Side chains at the interface of a minibinder and FliJ

How does a small protein grip a helical surface where oily side chains lie among charged ones? It has to cover the nonpolar groups while leaving each nearby charge either a partner or access to water. That is the problem posed by this site on the flagellar protein FliJ from Acetomicrobium, faced here by a 74-residue minibinder. All structures and effects on binding are computed, not measured, and reflect how a structure prediction model judges the interface.

The target sequence is: MNDRIKRFNKLENIKNKEVESLEIALKNQRKILDELKQHLVQLEQDMNDAVTEFATISDNGLHSIEDLWEARMQVESIEGEIAQTSMELRKCEIAVENITEELLNRYKEAKIMERAANRLYEKENSEKLAKEQSAIDDISLSHMGRNGVS

The starting binder is: MSEKEKIVKKALKMLAIEAAEDREIAEEVLKLENSNLSPEAKIKAVEKIMKRYKGITPIAEKFIKRLLKEAKEQ

Predicted complex (target, then binder):
Amino acid sequence: MNDRIKRFNKLENIKNKEVESLEIALKNQRKILDELKQHLVQLEQDMNDAVTEFATISDNGLHSIEDLWEARMQVESIEGEIAQTSMELRKCEIAVENITEELLNRYKEAKIMERAANRLYEKENSEKLAKEQSAIDDISLSHMGRNGVS
Amino acid sequence: MSEKEKIVKKALKMLAIEAAEDREIAEEVLKLENSNLSPEAKIKAVEKIMKRYKGITPIAEKFIKRLLKEAKEQ
Repeated sequence: MNDRIKRFNKLENIKNKEVESLEIALKNQRKILDELKQHLVQLEQDMNDAVTEFATISDNGLHSIEDLWEARMQVESIEGEIAQTSMELRKCEIAVENITEELLNRYKEAKIMERAANRLYEKENSEKLAKEQSAIDDISLSHMGRNGVS
Repeated sequence: MSEKEKIVKKALKMLAIEAAEDREIAEEVLKLENSNLSPEAKIKAVEKIMKRYKGITPIAEKFIKRLLKEAKEQ
């Protein structure tokens, strides 16, 4: 195998490993994203449960402004968790976007290297075939001359 | 109580909780909850209060709007 082809193949392998590393990072980041989305779904359910519990208690009698304040404290805590989780989700979405953009660039680089390696391989093969044909032609001419001597 | 009425009641309770620090709004919402108005009239009243009440959080507003949409679909 030609040393230039070996070097191009080694570079292609390095680029492919970089792509694989980014693909793993993207998969891990998407898992975190899904976990945050699930957490938001649970927090929204928690808010619904808190309101439903308050509604059940107040149906059995009167409630005062003080009762509303207690319910408010619980709801406010859940709203805080929703706000915090939403911020983490947005940061995670941005991270996914950034990794995706880098991955697309690395796919382009890997493809360029693949095309360059293929062109070099085809060029070397064509030169080999041309050299073999030239050697065949020289044998034919030599054989022709040998026939004429004899 | 109908499913629409249950959903509207939940929306009113959430709005009252959100407005707990604004006595005028909280009392208006509680009075609305205990009224004989139709569920449709209560929905419109909640929407008007939400436009007027500046203290509602975006999270609570989204939650209440989702409930009102669900109630309208009943």

Every mutation is in the binder. Each mutant is made from, and compared with, the parent sequence, meaning the best design up to that point.

1. What happens when Ala26Gly removes a methyl group from helix 2? The mutation is predicted to be strongly deleterious. Ala26 only grazes target Leu68, yet the mutant cannot be placed reliably on FliJ. So slight a contact hardly explains this; glycine's flexibility may instead destabilize the helix.

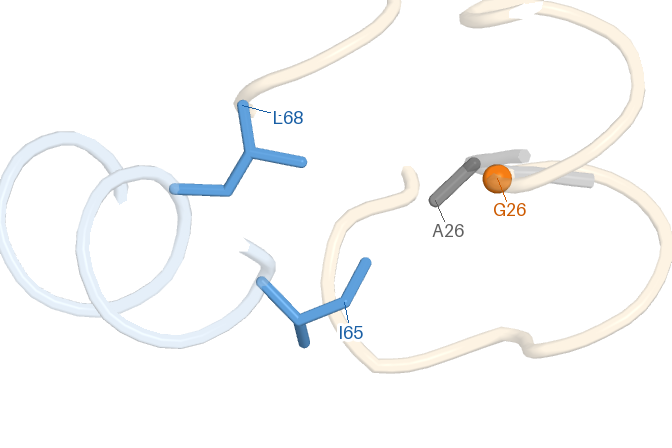
Ala26Gly is overlaid on the parent's pose near target Ile65 and Leu68, with the old side chain gray, the new one orange and target residues blue. Throughout, dashed lines are the polar contacts of just the one model drawn; only those that persist from model to model count as bonds in the text.

2. How does helix 4 respond to a polar amide, in Ala60Asn? This is computed to be highly unfavorable. The alanine lies just within reach of target Glu79, and with asparagine no dependable binding arrangement emerges. Asparagine is larger and a poorer helix former, and either property could be responsible.

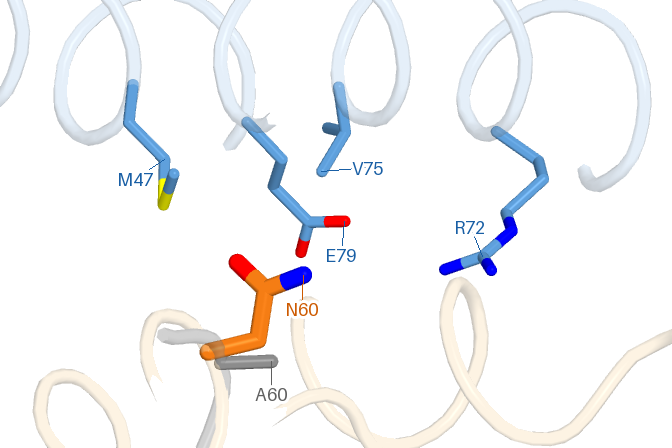
Ala60Asn is overlaid on the parent's pose beside target Met47, Arg72, Val75 and Glu79.

3. What does a longer nonpolar side chain do in a loop, as in Ala20Met? The predicted effect is strongly deleterious. Ala20 nestles against target Leu68, Trp69 and Arg72, whereas the methionine mutant has no well-defined position. Those neighbors offer nonpolar surface, but perhaps too little room.

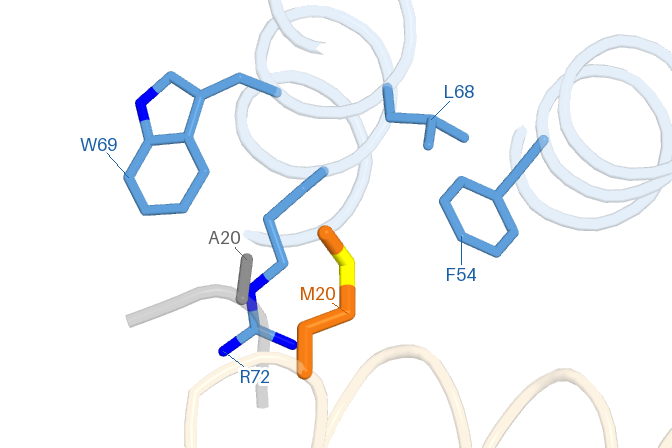
Ala20Met is shown with target Phe54, Leu68, Trp69 and Arg72.

4. And what of a charged side chain there, with Ala20Arg? It too is computed to be highly unfavorable. Alanine's fit against the same target residues gives way to an uncertain complex. Repulsion from target Arg72 may contribute, but since uncharged methionine also fares badly, size is the simpler inference.

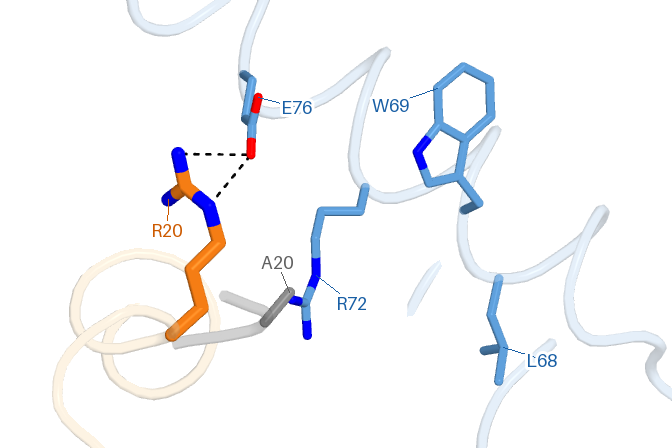
Ala20Arg appears with target Leu68, Trp69, Arg72 and Glu76.

5. What follows when Phe63Met trades a ring for a flexible chain in helix 4? The trade is predicted to be severely deleterious. Phe63 rests on target Met47 and Asn48, and without it the binder's placement becomes unreliable. Both side chains are hydrophobic, so the ring's broad, rigid shape probably matters.

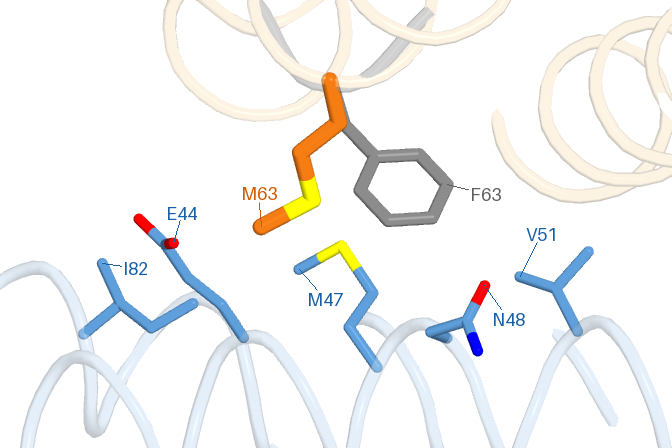
Phe63Met is overlaid on the parent's pose among target Glu44, Met47, Asn48, Val51 and Ile82.

6. What comes of shortening a helix 1 side chain with Lys10Ser? The change is computed to be unfavorable. Lys10 hydrogen-bonds to target Asn48 and Thr52 and lies against Val51. The mutant docks differently, with serine only brushing target Thr100 and Leu104. Serine presumably lacks the reach to maintain the original contacts.

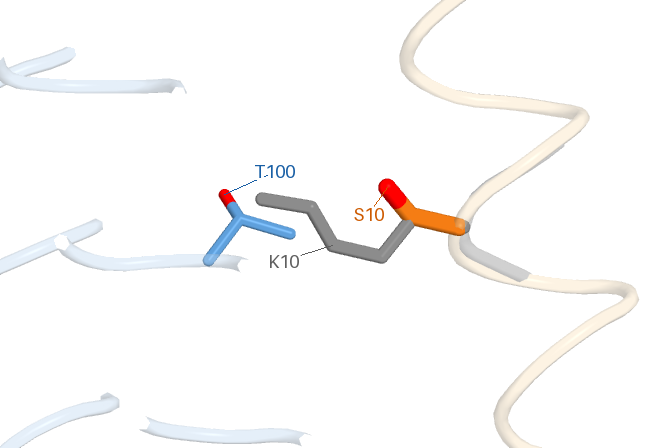
Lys10Ser is shown near target Thr100, with the parent overlaid on the mutant's pose.

7. How does Glu18Tyr fare, exchanging an acid for an aromatic ring in helix 1? It is predicted to be deleterious. Glu18 forms a salt bridge with target Arg72, although it also sits near the like charge of target Glu79. Tyrosine leaves the docking in doubt, perhaps because the lost bridge or added bulk outweighs any relief from repulsion.

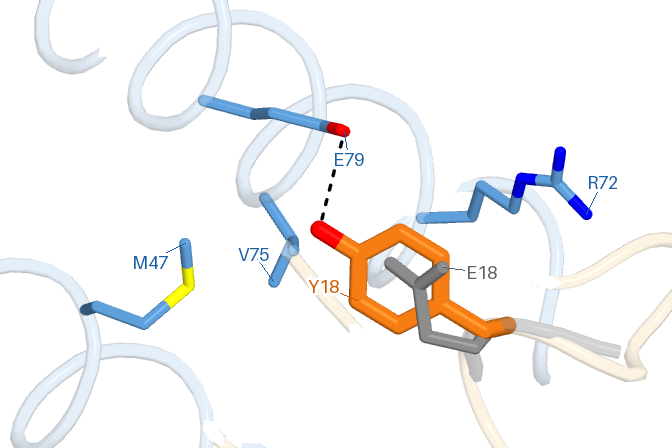
Glu18Tyr is drawn with target Met47, Arg72, Val75 and Glu79.

8. What does tyrosine do in helix 4, as Leu67Tyr? Here the mutation is predicted to be beneficial, and it enters the parent sequence. Leu67 has no consistent target contact, while Tyr67 hydrogen-bonds to target Asn48 and leans on Val51. A ring tipped with a hydroxyl seems suited to this pairing of polar and nonpolar neighbors. Among other shifts, binder Lys10 gives up its own bond to Asn48, and binder Ala16 meets target Leu68.

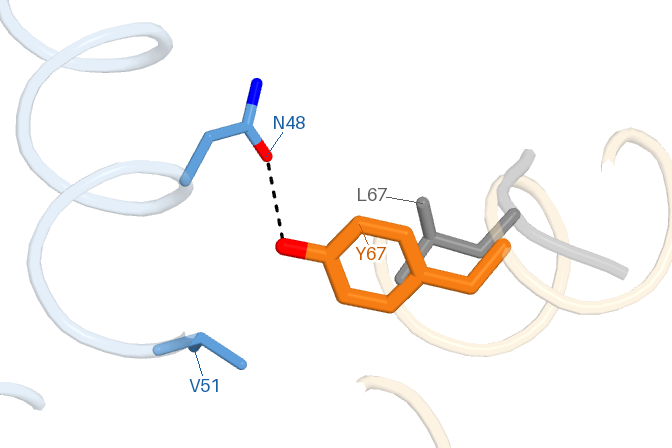
Leu67Tyr is shown beside target Asn48 and Val51.

9. What is the effect of removing a charge from helix 2 with Glu33Met? It is computed to be favorable, and the mutation is carried forward. Neither side chain touches the target steadily, so direct contacts do not explain the result. In the starting complex Glu33 lies near target Asp59, which makes reduced repulsion a possibility. Meanwhile binder Tyr67 gains packing against target Asn48, and binder Lys10 and Lys13 lose some contacts.

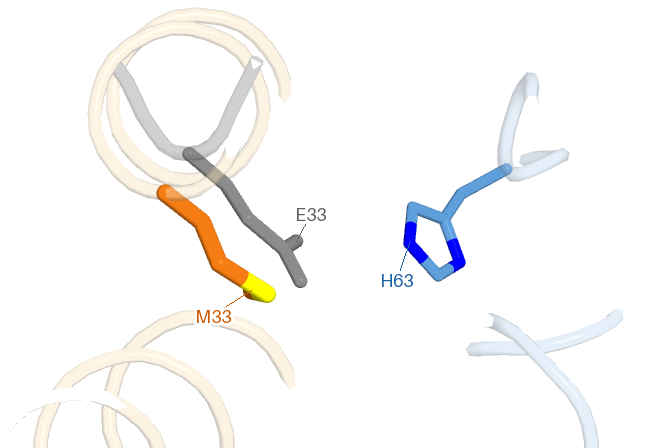
Glu33Met appears with target His63.

10. What if Glu21Lys reverses a charge in the loop? The reversal is predicted to be neutral, and the parent sequence stands. Both side chains lie against target Trp69, though lysine brings a positive charge close to target Arg72. Binder Lys13 gains hydrogen bonds to the target backbone while binder Lys9 loses its salt bridge to target Asp59, so gains and losses may cancel.

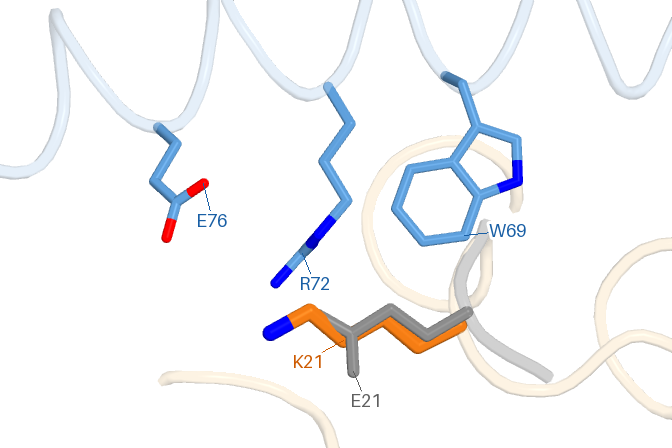
Glu21Lys is drawn with target Trp69, Arg72 and Glu76.

11. How does Ile17Val, one carbon smaller, behave in helix 1? The computed effect is unfavorable. Valine touches the same target residues as isoleucine, namely Phe54, Ala71, Arg72 and Val75, and binder Leu30 even gains contact with target Leu68. The partners alone do not account for the decline; valine may simply fill this largely nonpolar patch less completely.

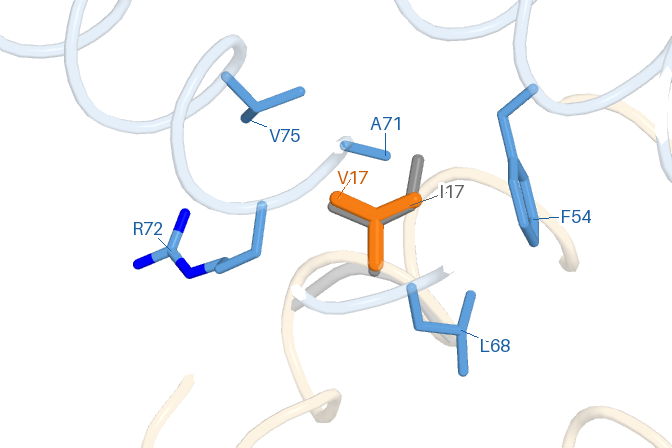
Ile17Val is shown among target Phe54, Leu68, Ala71, Arg72 and Val75.

12. What about a similar trim in a loop, Thr57Ser? This one is predicted to be neutral and is not kept. Serine preserves the hydrogen bond to target Glu79 but loses threonine's packing against it. The methyl group therefore appears dispensable, at least while the hydroxyl remains.

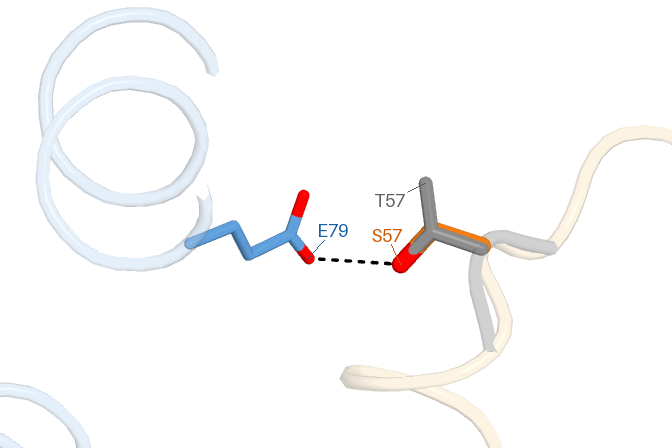
Thr57Ser appears beside target Glu79.

13. What happens at position 20 with no side chain, in Ala20Gly? The mutation is computed to be unfavorable. In the current parent sequence alanine sits against target Leu68 and Arg72, whereas glycine only skims Ile65 and Arg72. Binder Arg23 also loses contact with target Ile65. Taken with methionine and arginine, this suggests a space about the size of a methyl group.

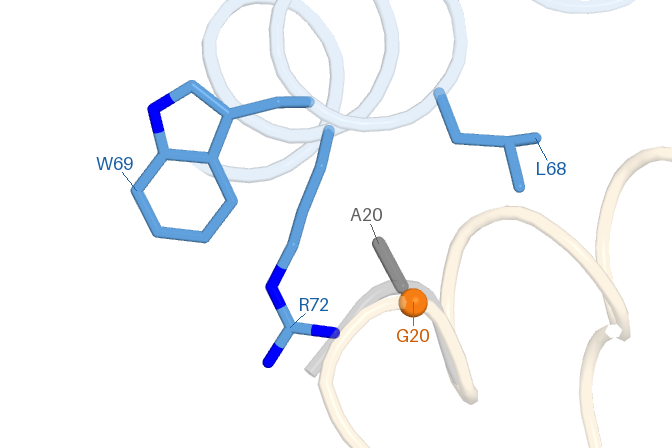
Ala20Gly is drawn with target Leu68, Trp69 and Arg72.

14. How does the next position respond to a large ring, in Glu21Trp? The prediction is neutral, so glutamate stays. Tryptophan keeps the contact with target Trp69 and extends to Arg72, but binder Arg23 and Ile59 part from target Ile65 and Ala83, respectively. With acid, base and aromatic ring faring alike, position 21 looks permissive.

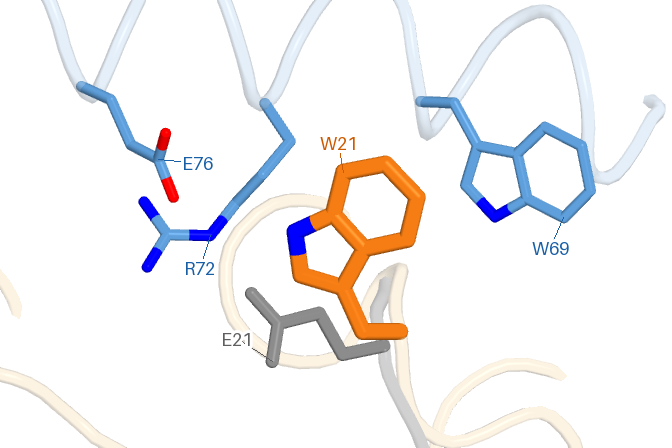
Glu21Trp is shown with target Trp69, Arg72 and Glu76.

15. What results when Lys13Ala cuts a helix 1 side chain back to a methyl group? The mutation is predicted to be beneficial and joins the parent sequence. Alanine retains lysine's contacts with target Phe54 and Ala55. Binder Lys9 and Lys10 now settle against target Asp59 and Val51, respectively, and the backbone of binder Ile17 hydrogen-bonds to target Arg72. A small, helix-favoring residue may let the whole helix seat better.

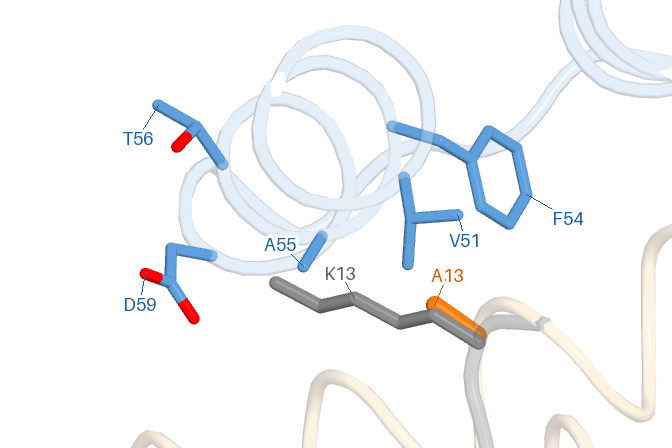
Lys13Ala appears among target Val51, Phe54, Ala55, Thr56 and Asp59.

16. What does the charge reversal Arg66Glu do in helix 4? It is predicted to be neutral and is not retained. Arginine's salt bridge to target Glu44 disappears, as does that of binder Lys62, and the glutamate finds no lasting partner. Binder Lys10 regains its hydrogen bond to target Asn48, which may compensate, or the bridges may be worth little in competition with water.

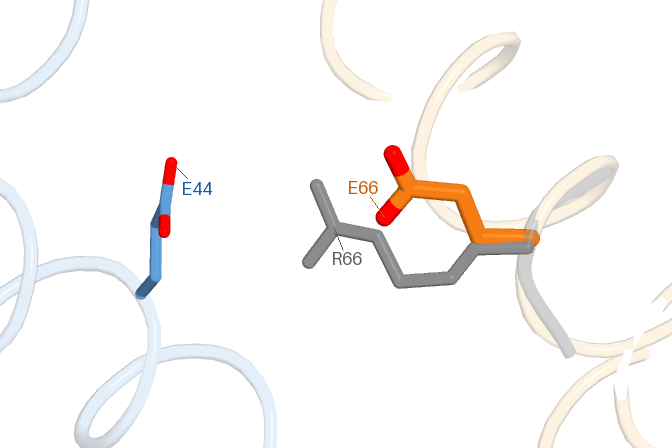
Arg66Glu is drawn beside target Glu44.

17. What if Phe63Arg places a positive charge near the target's acids? The exchange is computed to be unfavorable. In the parent sequence the ring lies against target Glu44, Met47 and Ile82. Arginine keeps Met47 and forms salt bridges with target Glu44 and Glu79, but loses Ile82. Binder Thr57 and Asn34 also lose their hydrogen bonds to target Glu79 and Ser58. As with methionine, a flexible chain seems a poor substitute for the ring.

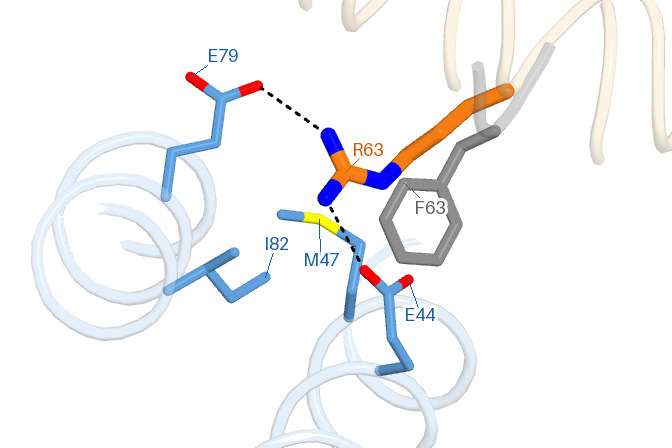
Phe63Arg is shown with target Glu44, Met47, Glu79 and Ile82.

The best design overall carries Leu67Tyr, Glu33Met and Lys13Ala. Its interface is modelled with confidence and is computed to be far more favorable than that of the starting binder.

Its sequence is: MSEKEKIVKKALAMLAIEAAEDREIAEEVLKLMNSNLSPEAKIKAVEKIMKRYKGITPIAEKFIKRYLKEAKEQ

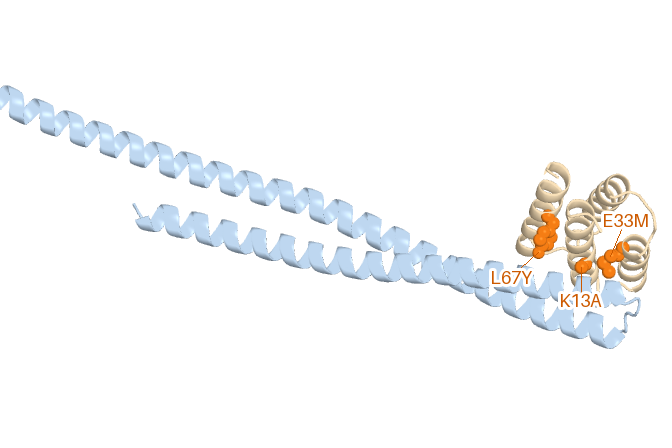
The whole final complex is shown with the target pale blue, the binder pale orange and the side chains that differ from the start as orange spheres.

What, then, does FliJ want from a binder? The predictions favor closely fitted nonpolar side chains on helices 1 and 4. Binder Ile17 covers the target patch around Phe54 and Val75, Met14 meets target Met47 and Val51, and Ile59 and the Phe63 ring share target Ile82. At position 67 they favor tyrosine, which combines packing on target Val51 with a hydrogen bond to Asn48. Alanine is preferred at binder positions 13 and 20, against the target surface, and at 26 and 60, where it may support the fold.

Around this core, the predictions favor keeping binder Lys10 and Glu18, and prefer methionine to glutamate at 33, while positions 21, 57 and 66 tolerate the substitutions tried. They argue against bulk at 20, glycine at 20 or 26, asparagine at 60, shortening Ile17, and giving up the ring at 63, even in exchange for new salt bridges.